Sequence changes in a minibinder against a bacterial pentapeptide repeat-containing protein

The target is a pentapeptide repeat-containing protein from bacteria.

Target sequence: MARDCPGCNLKDADLRQANLVGANLQGANLQGVDLSRANLRRANLEGANLSGATMLSTNLPGANLKNADLTGADLSGSNLIQADFTGAELDNSIFKNTLQEGSKGLR

Starting binder sequence: MYWVFFILESKKEAEKEITEKLKEIFGEFAEEADLEPDVDDEEGKVEFMGAAMIEDEKEAKEIFEKLKEFAEKIEEKGGKEKVKLKEA

Predicted structure:
Amino acid sequence: MARDCPGCNLKDADLRQANLVGANLQGANLQGVDLSRANLRRANLEGANLSGATMLSTNLPGANLKNADLTGADLSGSNLIQADFTGAELDNSIFKNTLQEGSKGLR
Amino acid sequence: MYWVFFILESKKEAEKEITEKLKEIFGEFAEEADLEPDVDDEEGKVEFMGAAMIEDEKEAKEIFEKLKEFAEKIEEKGGKEKVKLKEA
């Protein structure tokens, strides 16, 4: 899949508005990435490093974020329907105005 | 501000009809709502999971009511639906 990049180093990348639907990004380094307005529906982000990421208004329904590092990430305005954050590190993350119906592992 | 969101499941053959109707219902919010379906070829089903954040309460309620009415028709034909309006 052109969108698959498990374990890739994408630190500080500008991925605004990227189409990453169903993408396999397991274990990727996404530290400091800008994913604002990106579509990550059903993407696999298990174990990914998203610390300090800007994820404003990001579309994440059904995304797998198990054990991801979201320390300091800003997910404000994001669609998190049925997203799975089980085991994720959420310290200092921001979830203002998010839609969390059916999600797991938040709080 | 208000979230209007939906989960709709139907027969795969209805994919284009549902997509077109959802675009009509959401109007200017259609792109934000992510109206692209997830197709399950093995089960012959299609699922839509979308949501839009709408600032104006009256506009959010109008879209919600149209969406609810359409979703009920999907359920009458054997589909599944969940449609919600939530203050953000």
């Amino acid at each position: 899949m052109a969108r698959d990049c498990p374990g890739c180093n994408l630190k500080d990348a500008d991925l605004r508005q990227a189409n990453l639907v169903g993408a396999n990004l397991q274990g990727a380094n996404l530290q400091g990435v800008d994913l604002s307005r990106a579509n990550l529906r059903r993407a696999n982000l298990e174990g990914a490093n998203l610390s300090g990421a800007t994820m404003l208004s990001t579309n994440l329904p059904g995304a797998n974020l198990k054990n991801a590092d979201l320390t300091g990430a800003d997910l404000s305005g994001s669609n998190l329907i049925q997203a799975d954050f089980t085991g994720a590190e959420l310290d200092n993350s921001i979830f203002k105005n998010t839609l969390q119906e059916g999600s797991k592992g938040l709080r | 501000m208000y979230w209007v969101f939906f989960i709709l499941e139907s027969k795969k053959e209805a994919e284009k009809e549902i997509t077109e109707k959802l675009k009509e219902i959401f109007g200017e919010f259609a792109e934000e709502a992510d109206l692209e379906p997830d197709v399950d070829d093995e089960e012959g089903k299609v699922e839509f999971m979308g949501a839009a954040m709408i600032e104006d309460e009256k506009e959010a309620k109008e879209i919600f009511e149209k969406l609810k009415e359409f979703a009920e028709k999907i359920e009458e034909k054997g589909g599944k639906e969940k449609v919600k309006l939530k203050e953000a």

All structures and shifts in binding described here are computed predictions, not measurements.

1. The predicted affinity of the Trp3Tyr, Phe5Arg, Ile7Leu, Lys86Arg variant falls sharply relative to the template, the best design so far. In the template, binder Trp3 lies against target Gly77, Ser78, Asn79, Thr98 and Leu99 and hydrogen-bonds to the backbone of target Asn97. Binder Phe5 covers target Ile81, Leu99 and Glu101, while binder Ile7 and Lys86 make marginal contact. The variant cannot be placed reliably, plausibly because a smaller ring and a charged side chain suit this partly nonpolar patch poorly. The changes are discarded.

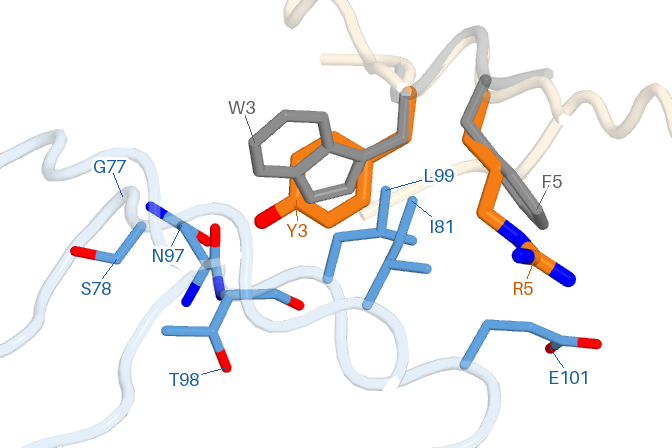
Trp3Tyr and Phe5Arg overlaid on the template's pose near target Ile81, Asn97 and Leu99, with old side chains gray, new ones orange and target residues blue. The close-ups each come from a single predicted structure, whose polar contacts are dashed; the discussion ignores those that don't recur across predictions.

2. In simulations of the complex, the Glu9Thr, Leu85Ile, Glu87Lys variant is predicted to bind more favorably than the template. None of these positions touches the target consistently before or after, so contacts do not explain the gain. All lie in strands, where threonine and isoleucine generally fit well and may steady the sheet. This variant becomes the template.

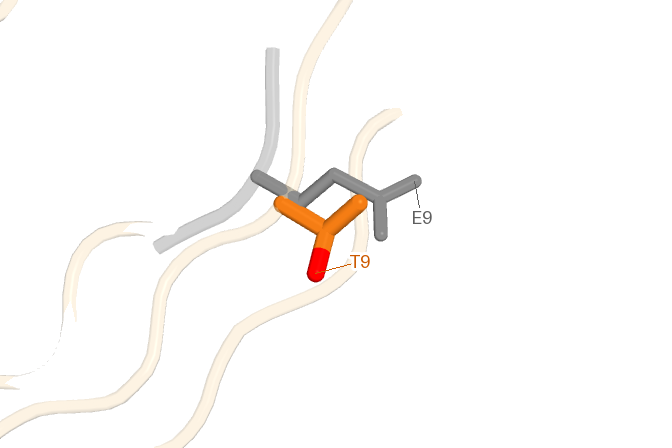
Glu9Thr, with no target residue close enough to show.

3. Under Phe5Ile, Met53Tyr and Ala88Ser, the computed affinity moves steeply downward. The changes remove the ring that covers target Ile81 and Leu99, put a bulky ring where binder Met53 meets target Gly77, and alter a terminal residue that grazes target Asn97. No dependable binding mode emerges, and the three effects cannot be separated. The template stands.

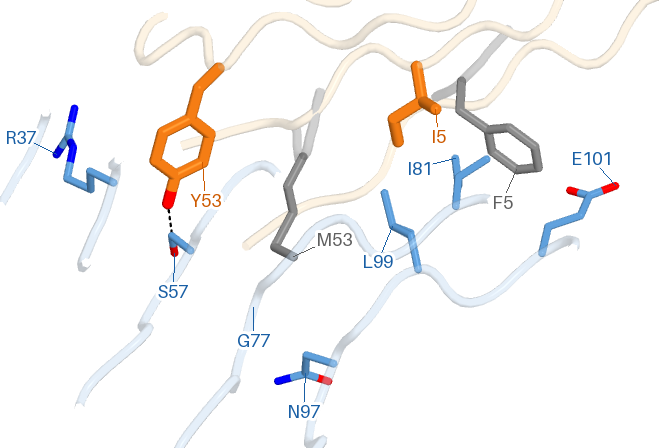
Phe5Ile and Met53Tyr with target Gly77, Ile81, Asn97 and Leu99.

4. In silico, Gly50Ile should greatly lower affinity for the target. Binder Gly50, in the third strand, has no lasting target contact, yet the variant's placement becomes uncertain. A branched side chain where there was none may disturb the sheet that carries the binding residues. Glycine is retained.

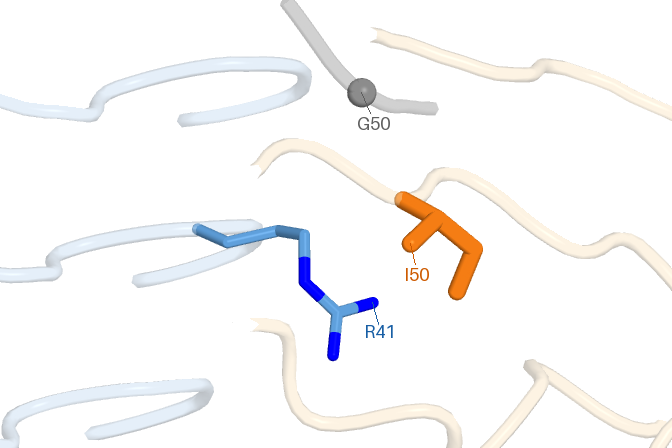
Gly50Ile with target Arg41.

5. Next to the template, the Met53Leu variant is predicted to bind far worse. Binder Met53 rests against target Gly77, and with leucine the complex is no longer well defined. Flexible methionine may fit this spot better in the present sequence, although so small a contact hardly accounts for the size of the loss. The template is unchanged.

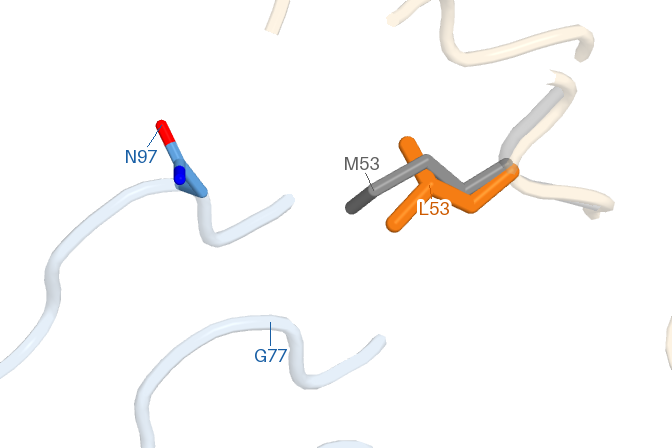
Met53Leu overlaid on the template's pose beside target Gly77 and Asn97.

6. The Glu32Ser variant's modelled affinity for the target decreases markedly. Binder Glu32 sits in the second helix without a stable target contact, and the variant has no reliable docked position. Serine generally favors helices less than glutamate does, but the contacts offer no explanation. The template stays as it is.

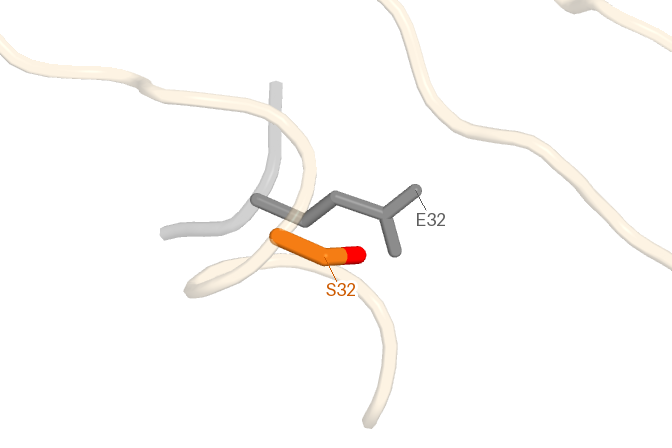
Glu32Ser, with no target residue within drawing range.

7. In simulations, the Asp38Glu, Glu47Ser, Lys84Arg variant is computed to bind much less favorably than the template. All three original residues form salt bridges: binder Asp38 with target Arg41 and Arg42, binder Glu47 with target Arg42, and binder Lys84 with target Glu101. Serine removes one charge, and the other changes keep the charge but alter its reach. Disrupted pairing may be why the variant finds no convincing fit. It is set aside.

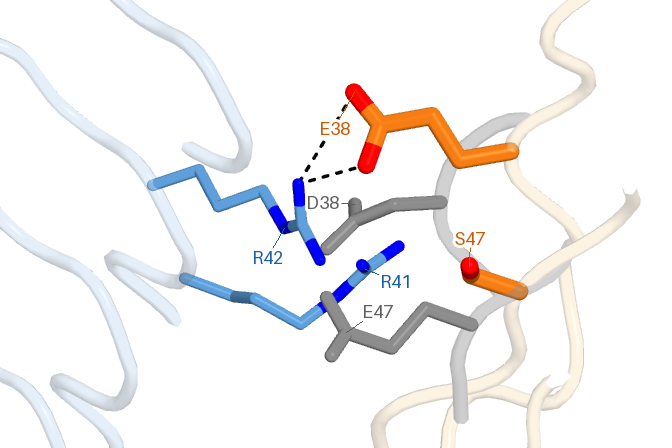
Asp38Glu and Glu47Ser with target Arg41 and Arg42.

8. Under Trp3Lys, Asp34Met and Glu36Phe, the predicted affinity moves far downward. In the template, binder loop residue Asp34 hydrogen-bonds to target Asn39 and Asn59 and pairs with target Arg41, which also has a backbone hydrogen bond with binder Glu36. The variant gives up two acids near that arginine along with the broad Trp3 ring, and its position is unresolved. Either loss could matter, and no change is kept.

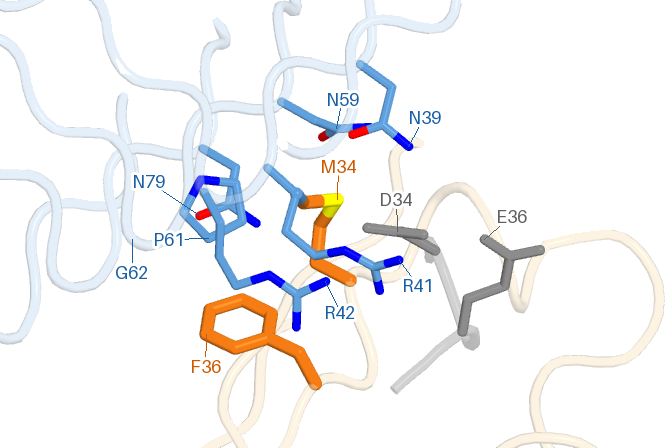
Asp34Met and Glu36Phe with target Asn39, Arg41 and Asn59.

9. In silico, Phe6Val, Glu32Ser, Asp34Lys and Met53Leu together should raise affinity. Binder Lys34 lies against target Asn39 and Asn59, without the aspartate's hydrogen bonds or salt bridge. Binder Leu53 only brushes target Gly77 and Asn97, and binder positions 6 and 32 still lack steady contact. Elsewhere, binder Trp3 gains contact with target Thr98 and binder Ala88 with target Asn97, while binder Ile7 loses its packing against target Ile81. Glu32Ser and Met53Leu were each very unfavorable alone, so their effects appear to depend on the accompanying changes, perhaps through a small shift in seating. All four enter the template.

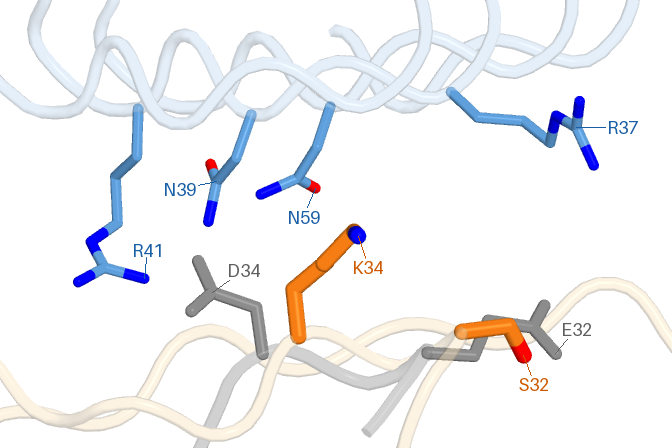
Asp34Lys and Glu32Ser with target Arg37, Asn39, Arg41 and Asn59.

10. Next to the template, the Ala14Leu, Glu76Lys, Glu81Gln variant is expected to bind better. These binder positions, in the first helix, third helix and fourth strand, have no persistent target contact in either design. Any benefit is presumably indirect, through internal packing or the removal of negative charge. All three changes are carried forward.

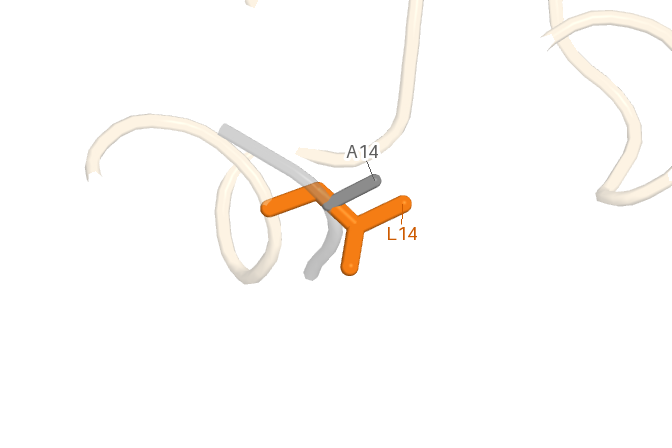
Ala14Leu, with no target residue near enough to appear.

11. The Phe29Tyr variant's predicted affinity for the target is roughly maintained. Neither ring at this position in the binder's second helix engages the target steadily, and the added hydroxyl seems to be tolerated without benefit. The template keeps phenylalanine.

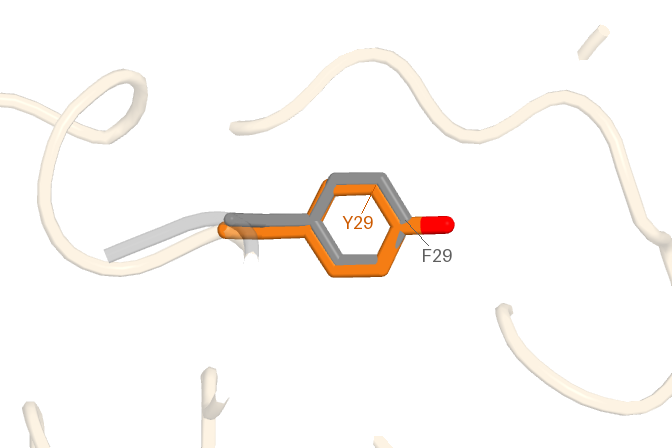
Phe29Tyr, with no target residue close enough to draw.

12. In simulations, the Trp3Lys, Pro37Val, Gly44Asp, Met49Val variant is predicted to bind far less favorably than the template. Lysine cannot reproduce the flat surface of binder Trp3, and valine is shorter than binder Met49, which reaches target Pro61 and Ile81. Binder Pro37 shares a backbone hydrogen bond with target Arg41, whereas binder Gly44 has no regular partner on the target. Lost packing and altered backbone shape are both possible reasons why no clear complex forms. The variant is dropped.

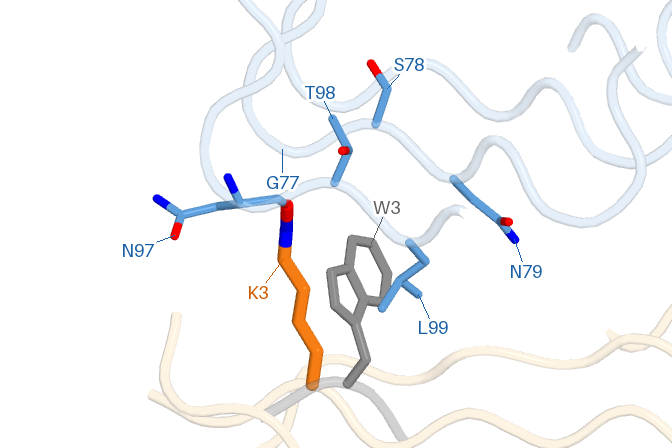
Trp3Lys with target Gly77, Ser78, Asn79, Asn97, Thr98 and Leu99.

13. Under Glu36Arg, the modelled affinity moves sharply downward. Binder Glu36 meets target Arg41 through a backbone hydrogen bond, which in principle survives a side-chain change, yet the variant cannot be docked with confidence. A positive charge here may repel that arginine or reshape the binder's loop. Glutamate stays.

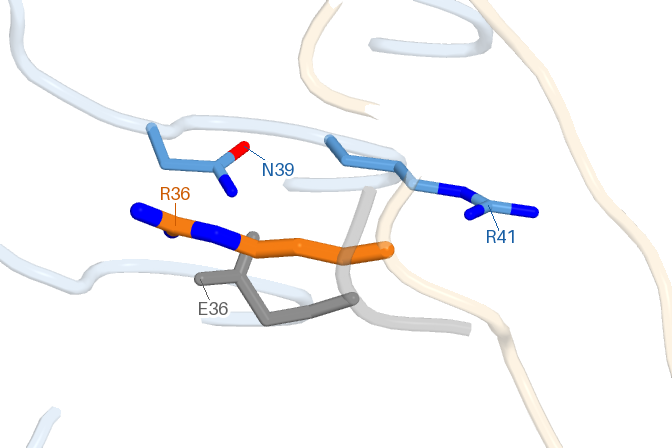
Glu36Arg with target Asn39 and Arg41.

14. In silico, Phe48Tyr should raise affinity for the target. The gain belongs to this single change, although neither residue makes sustained target contact. Position 48 lies in the third strand between binder Glu47 and Met49, which both reach the target, so tyrosine may help to position them. The change joins the template.

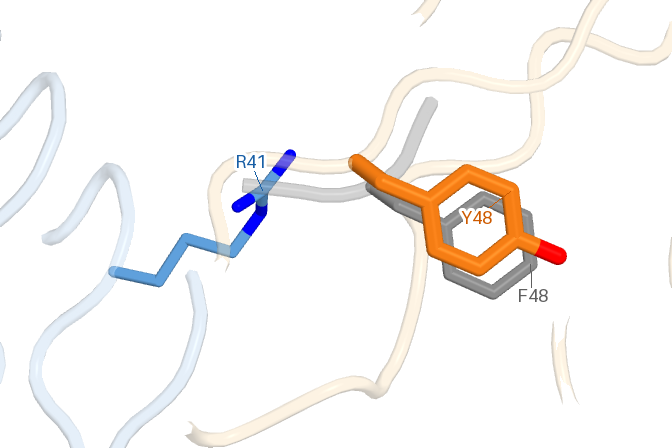
Phe48Tyr with target Arg41.

15. Next to the template, the Met1Lys, Trp3Tyr, Lys84Asn variant is predicted to bind much worse. Binder Met1 only skims target Asn97, but binder Trp3 spans two target loops and binder Lys84 pairs with target Glu101. Tyrosine offers less surface and a differently placed hydrogen-bond donor, and asparagine cannot form a salt bridge. Either could explain the poorly defined complex. The template is retained.

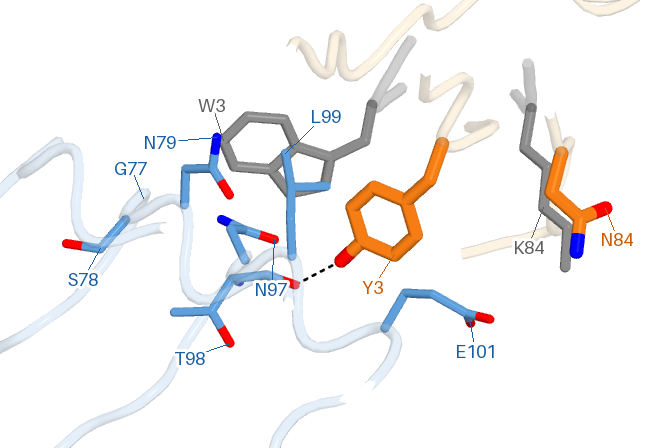
Trp3Tyr and Lys84Asn with target Asn79, Asn97, Leu99 and Glu101.

16. The Phe5Met, Asp38Glu, Met49Ser variant's computed affinity decreases greatly. Binder Met5 still touches target Ile81 and Leu99 but not Glu101, and binder Ser49 scarcely reaches target Arg41 and Pro61, against which methionine rested. Binder Glu38 preserves the salt bridges to target Arg41 and Arg42 and adds contact with target Val21. Binder Lys34 gains a hydrogen bond to the backbone of target Arg37, and binder Lys84 settles against target Glu101, which loses its salt bridge to binder Lys86. The pattern suggests that reduced packing at positions 5 and 49 costs more than the longer acid does, although no change is isolated. None is adopted.

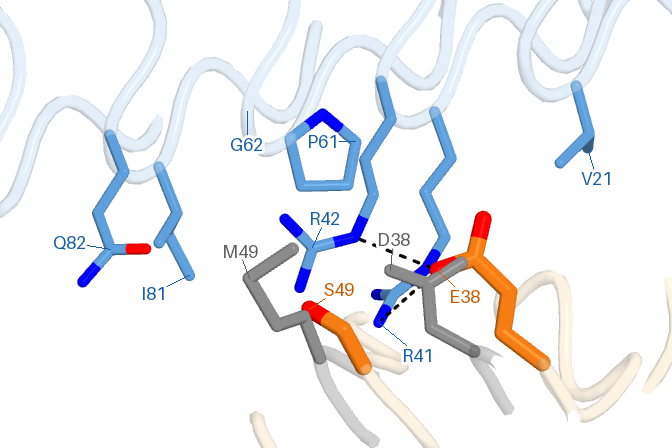
Asp38Glu and Met49Ser with target Val21, Arg41, Arg42 and Pro61.

17. In simulations, the Trp3Lys, Ile7Asn, Glu47Val, Met49Thr variant is predicted to bind much less favorably than the template. In the template, binder Ile7 again lies against target Ile81, binder Met49 covers target Arg41 and Pro61, and binder Glu47 pairs with target Arg42. The changes strip away that acid and much nonpolar surface, including the Trp3 ring, which probably explains the lack of a settled binding mode. The template stands.

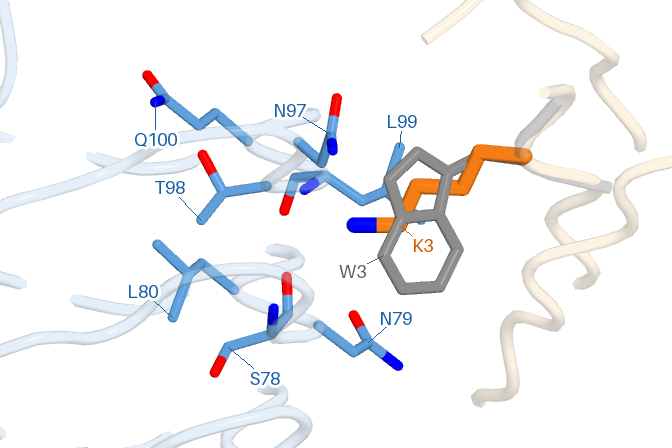
Trp3Lys overlaid on the template's pose near target Ser78, Asn79, Asn97 and Leu99.

18. Under Glu47Tyr, Met49Arg, Ala51Phe and Leu53Val, the expected affinity moves far downward. The acid paired with target Arg42 disappears, and a positive charge replaces the methionine beside target Arg41. Phenylalanine may crowd the spot where binder Ala51 lightly meets target Asn79, Ile81 and Leu99, while binder Leu53 has little contact to lose. These remain inferences because the variant's placement is uncertain. It is not carried forward.

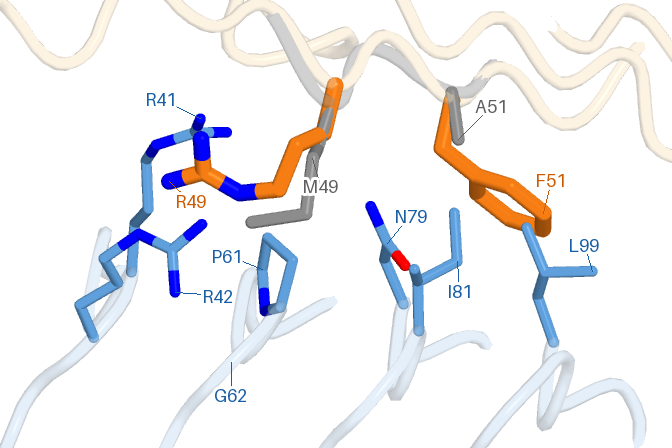
Met49Arg and Ala51Phe overlaid on the template's pose near target Arg41, Pro61, Asn79 and Ile81.

19. In silico, Ile7Pro, Glu36Asn, Leu53Phe and Ala88Lys should strongly lower affinity. Binder Ile7 and Ala88 sit against target Ile81 and Asn97, respectively, while binder Glu36 and Leu53 make only glancing contact. Proline lacks the backbone hydrogen used in strand pairing and may distort the first strand, although the other changes could contribute. No trustworthy complex results, and the template is kept.

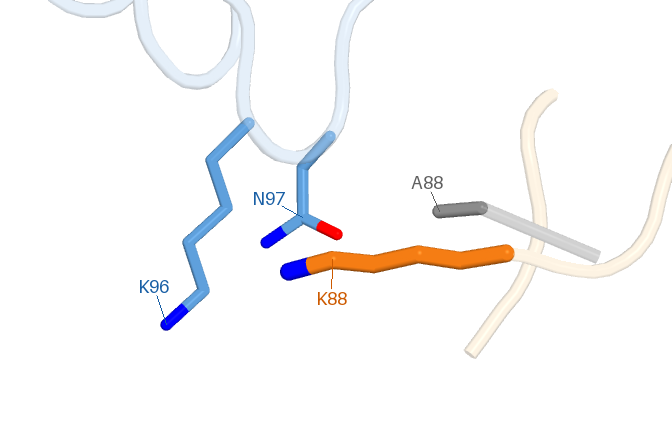
Ala88Lys overlaid on the template's pose beside target Lys96 and Asn97.

The best design overall is variant 14, which is predicted to bind far better than the starting binder and has a confidently modelled interface. It carries Phe6Val, Glu9Thr, Ala14Leu, Glu32Ser, Asp34Lys, Phe48Tyr, Met53Leu, Glu76Lys, Glu81Gln, Leu85Ile and Glu87Lys.

Final binder sequence: MYWVFVILTSKKELEKEITEKLKEIFGEFAESAKLEPDVDDEEGKVEYMGAALIEDEKEAKEIFEKLKEFAEKIEKKGGKQKVKIKKA

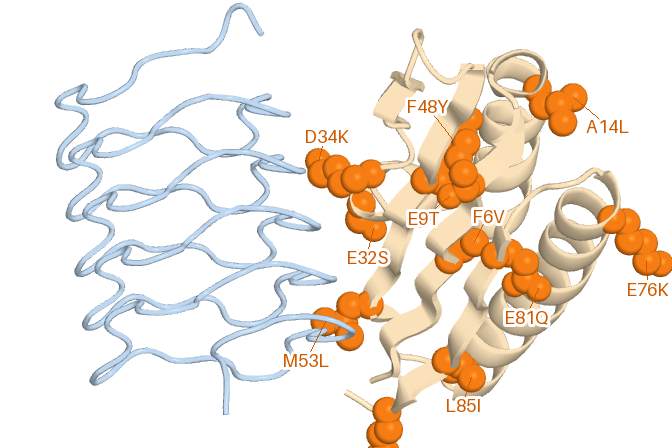
The final complex, with the target pale blue, the binder pale orange and side chains that differ from the start as orange spheres.

The predictions favor a binder sheet that lays large nonpolar side chains across the target's loops. Binder Trp3 spans the loops around target Asn79 and Leu99 and hydrogen-bonds to target Asn97, binder Phe5 and Ile7 cover target Ile81, and binder Met49 reaches target Arg41 and Pro61. Complementary charges complete the interface: acids at binder positions 38 and 47 face the target's Arg41 and Arg42 pair, and lysines at binder positions 82, 84 and 86 face target Glu101. Binder Lys34 adds contact with target Asn39 and Asn59, and the small binder Ala88 with target Asn97.

The predictions disfavor smaller or more polar replacements at binder positions 3, 5 and 49, although these occur only alongside other changes. Isoleucine at binder position 50 and arginine at 36 are each unfavorable alone, and binder Ser32 and Leu53 are accepted only in the combination that includes Val6 and Lys34. Most retained changes lie outside the contact surface, so the predictions favor preserving the aromatic contacts and the charge pairs named above while varying the scaffold behind them.